# Nanobody variants against a PIN domain protein

The target is a PIN domain-containing protein from Bacillota.

Target sequence: MNKKMIVDTNILIRLFTKDDDTQIEQLVQLIEQGDIAFHVQSIVLLEAYWVLRKVYNFDKETILRVFEDFIEADEVELDEDGLVQRVLAHFRGVNVDLVNVYLAEKSKSLELSVLTWNAKDFRKLECEFYRPQDLI

Starting nanobody, numbered sequentially along the chain: EVQLVESGGGLVQPGGSLRLSCAASGFTFNSFLGIGWVRRAPGKGEELVAYIRARKQKTWYADSVKGRFTISADISKNTAYLQMNSLRVEDTAVYYCARLFVLLLGGPPVLYWGQGTLVTVSS

A model of the two together, with the target as the first chain:
């Protein structure tokens, strides 16, 4: 049974990039030892997407392919089973920020409406939403 | 200590078949890292040919070999196989078994190399 550890965003960035050869070697050694499972919070994946997209300039499709393959690994545990998978699948088909796709999927799972001024984006996401002016 | 030991290379006529094996030691297969083959033809660079993430049964093939080559793994023997069918002269190369991290975005995914096995396809 693997010891579970929460990974931060920088651990994920080093797994996916060649910024620091020493850090990559250390992470590869941990993976090959097989003693650790990576517990990955959804917020950390969302932040990693932003960093890879905006700081490293990788394209959306490439990042999503890597993320989908990463979360399939037996050594990776997610904070909510099924949620990130639905978020990533939904995100492939729309041109809105990943955080808003996450909120739309949470809206469905929690059966709660989203309060937002961003009707433009949420109209594309197939969830129930209201602007504050709609409720007064 | 990680070792990758290839076998199965040799001389074959066009249209023939060969099966490469890669016996791994120093690690066991996990669902995170892959194993596969990279080839180097004379005077040419490296080409990733095929890989497998054995515990997930996920495979990938270069376009140049799709439909002709099949990669597989036997987890209990810690061994990967490349079945090469319908071989062509342009498949002539040294084939290296490789331990692979295919999720690495910024460079070549090879972590460890084998010693290589020569495949020659000629009349």
């Amino acid at each position: 049974m693997n010891k579970k550890m929460i990974v931060d965003t920088n651990i994920l960035i080093r797994l996916f990039t060649k910024d620091d050869d020493t850090q990559i070697e250390q992470l590869v050694q941990l993976i090959e030892q097989g003693d650790i499972a990576f517990h990955v919070q959804s917020i950390v994946l969302l932040e990693a997407y932003w960093v890879l997209r905006k700081v490293y300039n990788f394209d959306k499709e490439t990042i999503l392919r890597v993320f989908e393959d990463f979360i399939e690994a037996d050594e990776v545990e997610l904070d909510e089973d099924g949620l990130v998978q639905r978020v990533l699948a939904h995100f492939r088909g729309v041109n809105v920020d990943l955080v808003n796709v996450y909120l739309a999927e949470k809206s469905k799972s929690l059966e709660l409406s989203v309060l937002t001024w961003n009707a433009k984006d949420f109209r594309k996401l197939e969830c129930e939403f209201y602007r504050p002016q709609d409720l007064i | 200590e990680v070792q990758l030991v290839e076998s199965g290379g040799g001389l074959v006529q066009p249209g023939g078949s060969l099966r490469l094996s890669c016996a791994a030691s120093g690690f066991t297969f996990n669902s995170f890292l892959g194993i596969g083959w990279v080839r180097r033809a004379p005077g040419k660079g490296e080409e990733l040919v095929a890989y497998i993430r054995a515990r997930k049964q996920k495979t990938w093939y270069a376009d140049s070999v799709k439909g002709r080559f099949t990669i597989s793994a036997d987890i209990s023997k810690n061994t990967a196989y490349l079945q090469m069918n319908s071989l062509r002269v342009e498949d002539t190369a040294v084939y290296y078994c490789a331990r692979l991290f295919v999720l690495l975005l910024g460079g070549p995914p090879v972590l460890y190399w084998g010693q290589g096995t020569l495949v020659t396809v000629s009349s």

All structures and effects below are computed predictions, plausible but untested by experiment.

## 1. p.Phe101Asn

The starting binder is our first template, and its Phe101, in CDR3, rests against the target's Leu15. What happens with the smaller, polar side chain of p.Phe101Asn?

The predicted effect is positive, and this variant becomes the template. Asn101 hydrogen-bonds to the backbone of Leu15, and binder Leu103 now reaches that leucine too. An amide probably suits this exposed backbone better than a ring does.

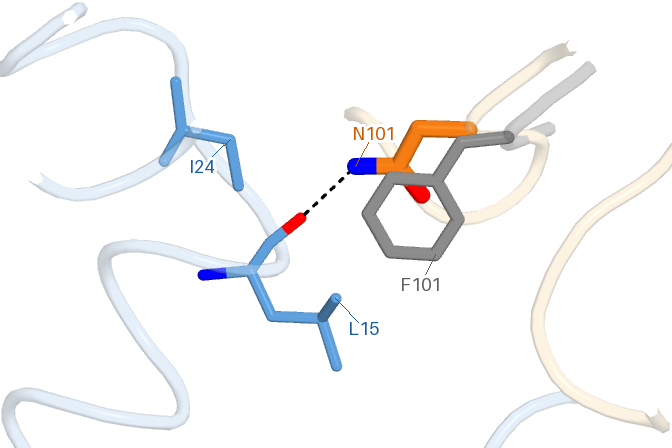
The change p.Phe101Asn, with the old side chain gray, the new one orange, and target Leu15 and Ile24 blue. Dashes in these pictures mark polar contacts in a single prediction; the text counts only contacts that most of the models share.

## 2. p.Arg53Ser and p.Leu111Ile

In CDR2, Arg53 forms salt bridges with target Asp69 and Glu72; in CDR3, Leu111 touches target Val28. What follows from p.Arg53Ser with p.Leu111Ile?

The predicted effect is neutral, so the template stays. Ile111 still meets Val28, while Ser53 has no steady partner and binder Lys56 loses its salt bridge. The contacts do not explain why these losses cost so little.

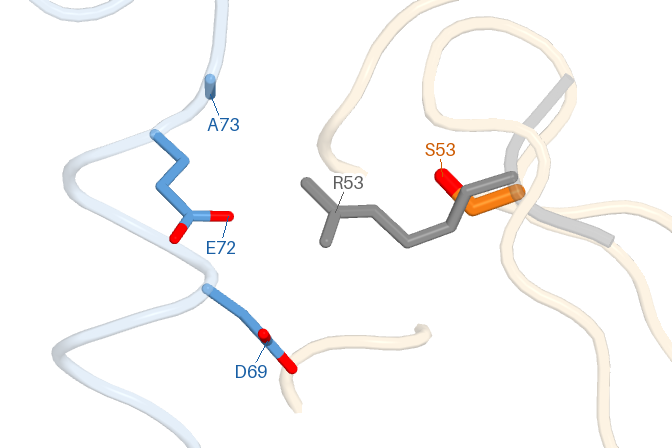
The change p.Arg53Ser beside target Asp69, Glu72 and Ala73.

## 3. p.Ser31Lys and p.Leu105Phe

CDR1's Ser31 hydrogen-bonds to target Asp74 and Glu75. CDR3's Leu105 lies among target Phe16, Leu52, Phe58, Thr62 and Val66. How do the larger side chains of p.Ser31Lys and p.Leu105Phe fare?

Their predicted effect is strongly negative. The binder can no longer be placed reliably on the target. Crowding is plausible at either site, but this variant cannot separate them.

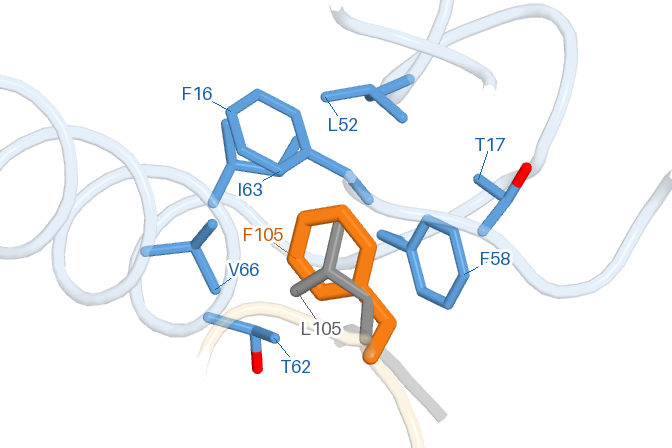
The change p.Leu105Phe among target Phe16, Leu52, Phe58 and Val66.

## 4. p.Phe32Lys

Phe32, in CDR1, contacts the target's Ile31, Phe38, Phe70, Ala73, Glu75 and Val76. What does p.Phe32Lys do here?

It has a strongly negative predicted effect, leaving the binding arrangement uncertain. Despite the nearby glutamate, this patch is mostly hydrophobic, and burying a charge in it is probably costly.

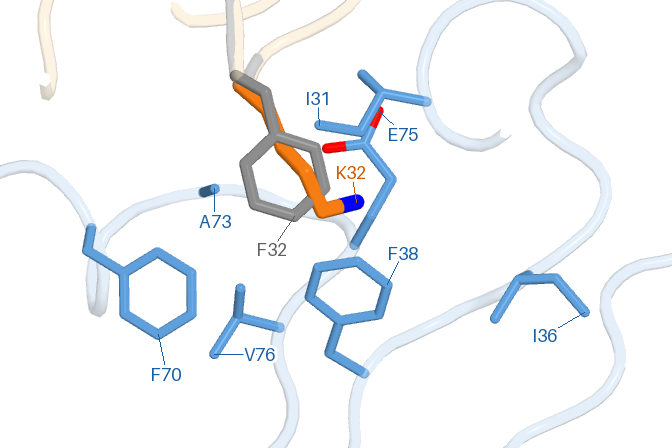
The change p.Phe32Lys with target Ile31, Phe38, Phe70 and Glu75.

## 5. p.Phe27His

CDR1's Phe27 lies against target Glu32. Does the more polar ring of p.Phe27His make a difference?

The predicted effect is neutral, and the change is not kept. Histidine lies against the same glutamate, suggesting that either ring can supply this contact.

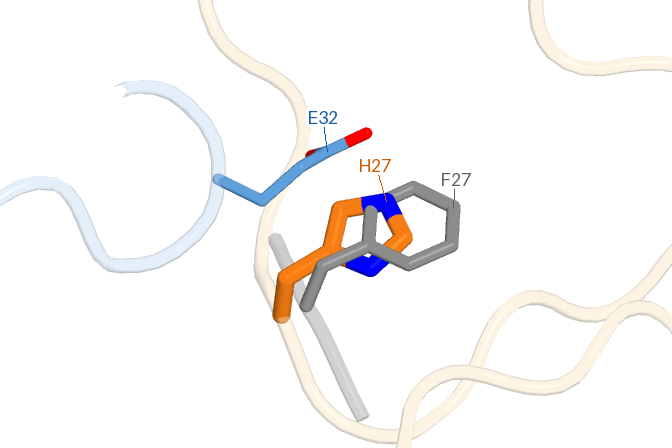
The change p.Phe27His next to target Glu32.

## 6. p.Leu105Gln

Besides occupying its hydrophobic pocket, binder Leu105 makes a backbone-to-backbone hydrogen bond with target Phe16. What should we expect of p.Leu105Gln, similar in size but polar?

Here the predicted effect is negative. Gln105 touches only target Phe58 and Thr62, and the backbone bond disappears. The leucine's nonpolar fit may be what holds the loop in position for that bond.

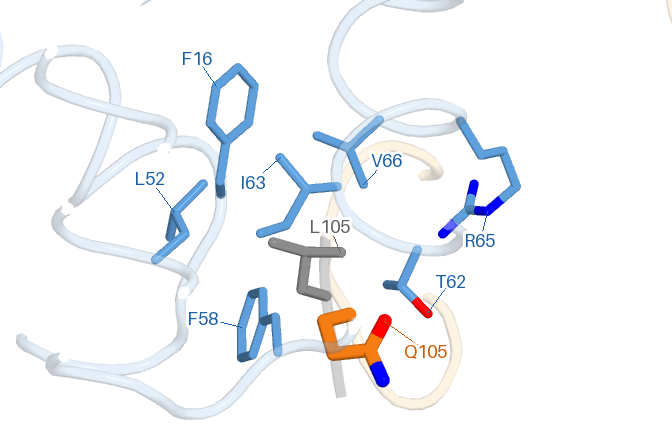
The change p.Leu105Gln among target Phe16, Leu52, Phe58 and Thr62.

## 7. p.Arg55Tyr and p.Leu103Ile

CDR2's Arg55 only grazes target Asp74, whereas CDR3's Leu103 nestles against target Leu15, Phe16, Asp69 and Phe70. How does p.Arg55Tyr with p.Leu103Ile compare with the template?

The pair has a negative predicted effect. Tyr55 remains peripheral, and Ile103 loses Leu15. Isoleucine's earlier branching may fit poorly, or the loss of positive charge near Asp74 may matter; neither change is tested alone.

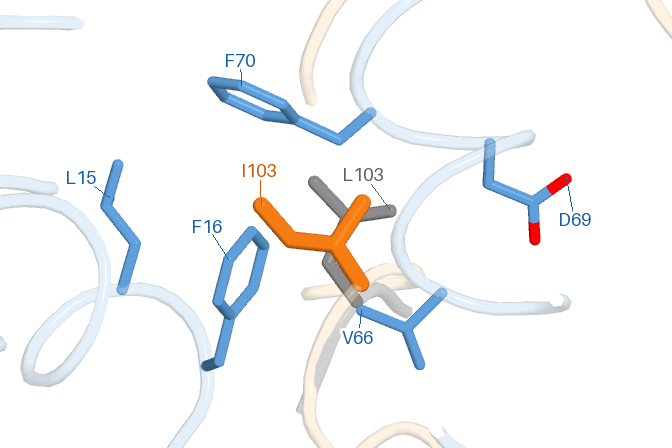
The change p.Leu103Ile with target Leu15, Phe16, Asp69 and Phe70.

## 8. p.Lys56Arg and p.Asn101Leu

CDR2's Lys56 bonds to the backbone of target Glu72, touches Ala73 and forms a salt bridge with Asp74. Binder Asn101 bonds to target Leu15. What comes of p.Lys56Arg with p.Asn101Leu?

The predicted effect is negative. Arg56 keeps both polar interactions but loses Ala73, while Leu101 merely brushes target Leu15 and Ile24. Losing the asparagine's hydrogen bond is a likely cause, consistent with the first variant, though the arginine may contribute.

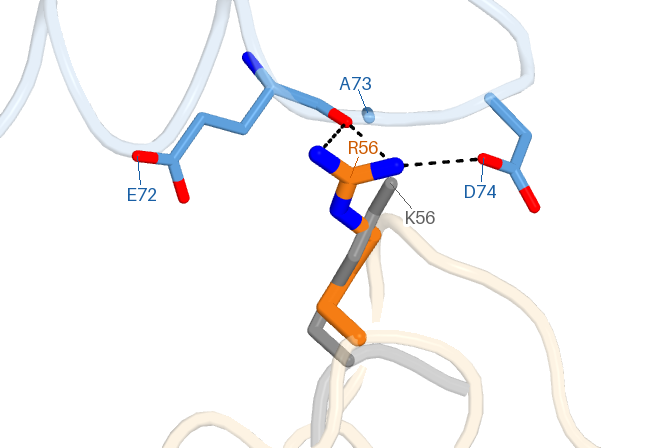
The change p.Lys56Arg beside target Glu72, Ala73 and Asp74.

## 9. p.Ser31Lys and p.Arg53Gln

Binder Ser31 sits against the target loop from Ala73 to Glu75, and binder Arg53 pairs with target Asp69 and Glu72. What if p.Ser31Lys adds a positive charge while p.Arg53Gln removes one?

The predicted effect is strongly negative, and no dependable arrangement of the complex emerges. Lys31 also appears in the third variant, which casts suspicion on it without isolating it.

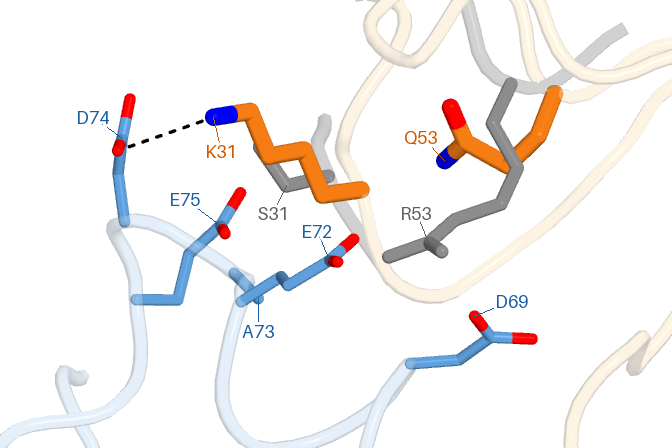
The changes p.Ser31Lys and p.Arg53Gln with target Asp69 and Glu72 through Glu75.

## 10. p.Phe27Tyr

Return to binder Phe27, against target Glu32. What does the extra hydroxyl of p.Phe27Tyr bring?

It brings a negative predicted effect. Tyr27 still lies against Glu32, so the contacts leave unexplained why tyrosine does worse than phenylalanine when histidine does not.

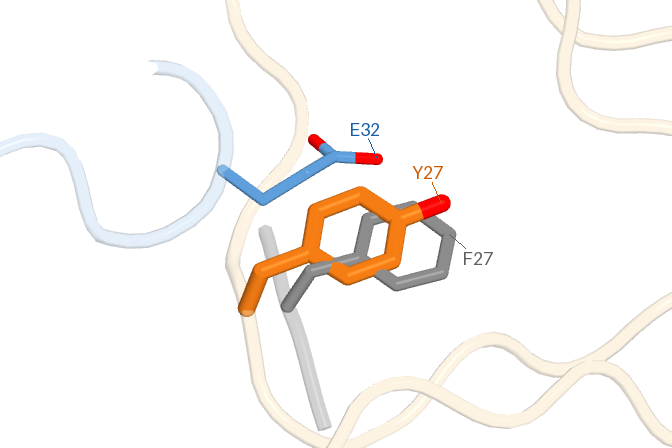
The change p.Phe27Tyr next to target Glu32.

## 11. p.Arg53Leu

Along with its salt bridges, binder Arg53 hydrogen-bonds to the backbone of target Asp69. How does the nonpolar p.Arg53Leu fare?

Its predicted effect is negative, and Leu53 makes no lasting contact. Because serine is tolerated in the second variant, albeit with a companion change, lost charge may not be the whole reason. A greasy side chain may also suit this acidic surface less than a small polar one.

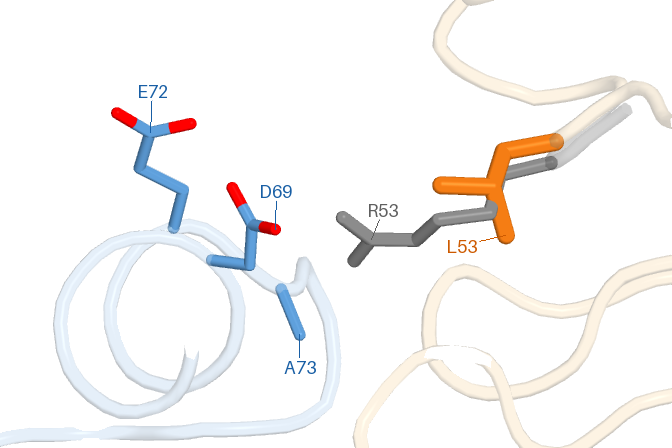
The change p.Arg53Leu beside target Asp69, Glu72 and Ala73.

## 12. p.Tyr112Met

At the end of CDR3, Tyr112 hydrogen-bonds to target Glu32. Where does p.Tyr112Met leave the design?

The effect is predicted to be negative. Met112 finds no stable partner, and binder Asn30 also loses its bond to Glu32. The tyrosine may help organize a small polar network around that glutamate.

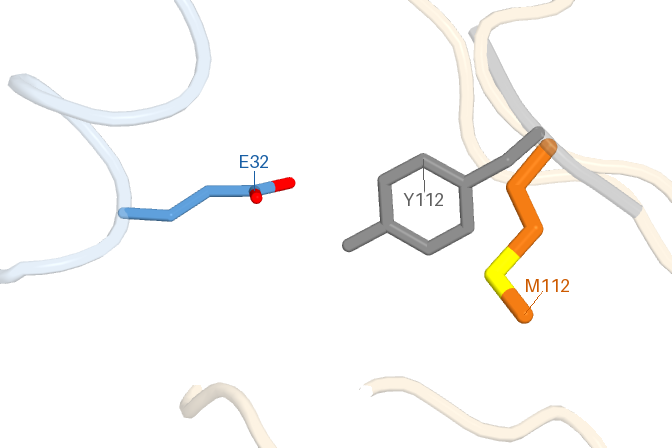
The change p.Tyr112Met near target Glu32.

## 13. p.Pro109Ser

Pro109, in CDR3, has no consistent contact with the target. Does p.Pro109Ser matter?

It does: the predicted effect is positive, and the variant becomes the template. Ser109 only skims target Lys18; binder Ser31 gains a bond to target Glu75, while binder Asn101 loses its bond to target Leu15. These contacts offer no clear explanation, though removing proline's constraint may let the loop settle more comfortably.

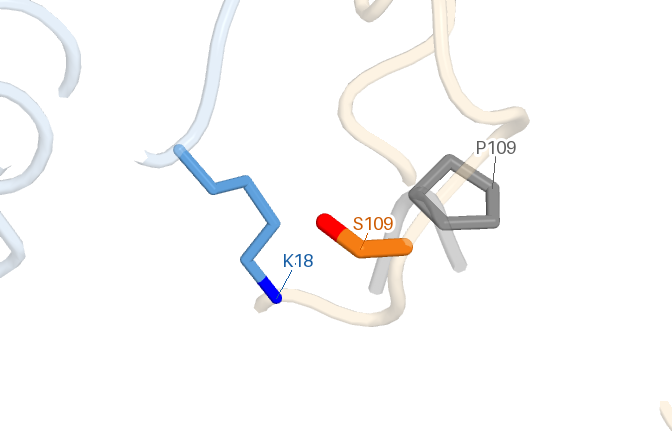
The change p.Pro109Ser near target Lys18.

## 14. p.Phe32Ile and p.Leu104Asn

Binder Phe32 covers the hydrophobic patch around target Phe38, and CDR3's Leu104 leans on target Thr17 and Lys18. What results from p.Phe32Ile with p.Leu104Asn?

Together they have a positive predicted effect, and both enter the template. Ile32 retains only target Ile31, Phe38 and Glu75, and Asn104 lightly touches target Leu15 through Lys18. However, binder Asn101 regains its backbone bond, and binder Leu103 reaches target Val66. CDR3 may therefore seat better, though neither change can be credited alone.

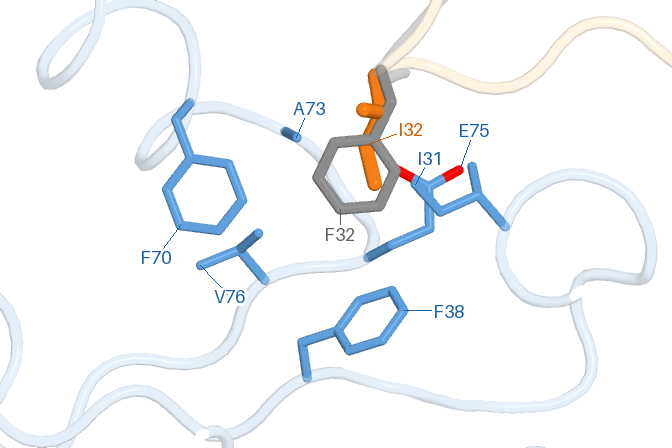
The change p.Phe32Ile with target Ile31, Phe38, Phe70 and Glu75.

## 15. p.Asn104Tyr

Binder Asn104 makes only glancing contact with target Leu15 through Lys18. What does the large ring of p.Asn104Tyr do?

The predicted effect is neutral, and asparagine stays. Tyr104 rests on target Thr17 and Lys18, and binder Tyr112 gains a bond to target Glu32. Extra packing on this polar loop apparently adds little.

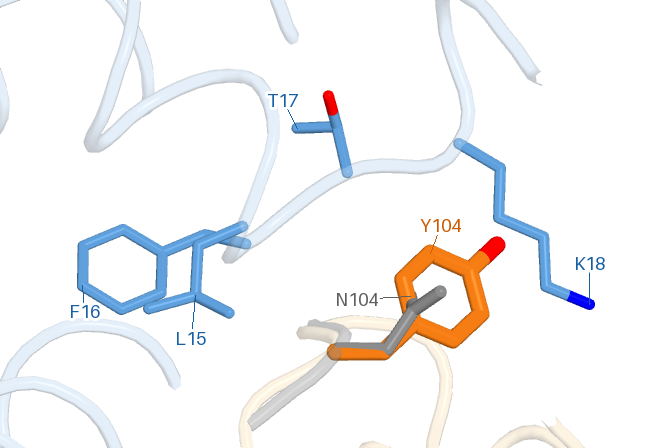
The change p.Asn104Tyr beside target Leu15, Phe16, Thr17 and Lys18.

## 16. p.Ser31Arg

Binder Ser31 hydrogen-bonds to the target's Glu75 and to the backbone of Asp74. How does this acidic loop receive p.Ser31Arg?

The predicted effect is strongly negative. Arg31 forms a salt bridge with Asp74 but gives up the serine's side-chain bonds. Binder Lys56 loses its own bridge to Asp74, and binder Arg53 its bridge to target Glu72. A long, charged side chain probably disrupts the existing network, which would also fit both Lys31 variants.

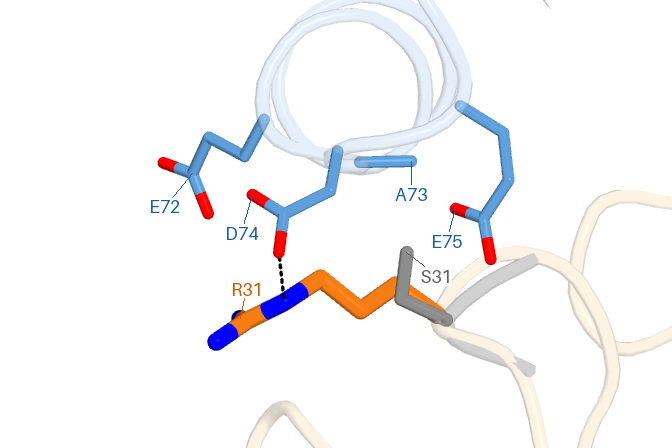
The change p.Ser31Arg beside target Glu72, Ala73, Asp74 and Glu75.

## What the target wants

The best design carries p.Phe32Ile, p.Phe101Asn, p.Leu104Asn and p.Pro109Ser, with a strongly positive predicted effect relative to the start.

Final sequence: EVQLVESGGGLVQPGGSLRLSCAASGFTFNSILGIGWVRRAPGKGEELVAYIRARKQKTWYADSVKGRFTISADISKNTAYLQMNSLRVEDTAVYYCARLNVLNLGGPSVLYWGQGTLVTVSS

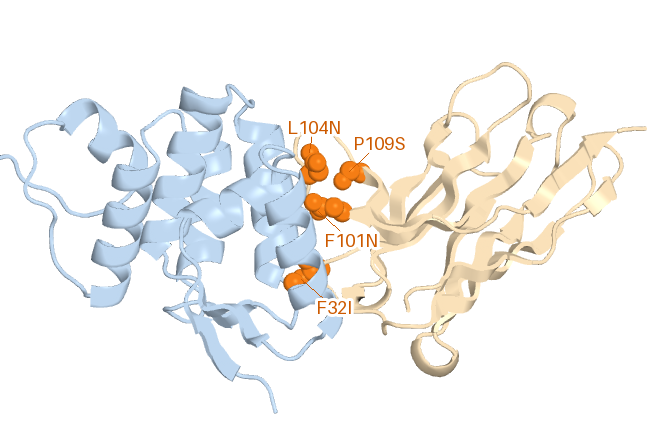
The final complex, with the target pale blue, the binder pale orange, and side chains that differ from the start as orange spheres.

The predictions favor hydrophobic anchors: leucines at binder positions 103 and 105 around target Phe16 and Val66, and a nonpolar residue at 32 against target Ile31 and Phe38. For the target's acidic stretch from Asp69 to Glu75, they favor a small hydrogen-bonding serine at binder position 31, with salt bridges supplied by CDR2's Arg53, Lys56 and Lys58, although Arg53 may be replaceable by serine.

Elsewhere on the binder, they favor asparagine at 101, serine over proline at 109, tyrosine at 112, and phenylalanine or histidine over tyrosine at 27, while 104 is permissive. They advise against long, positively charged side chains at 31, lysine at 32, leucine at 53, and a polar side chain at 105.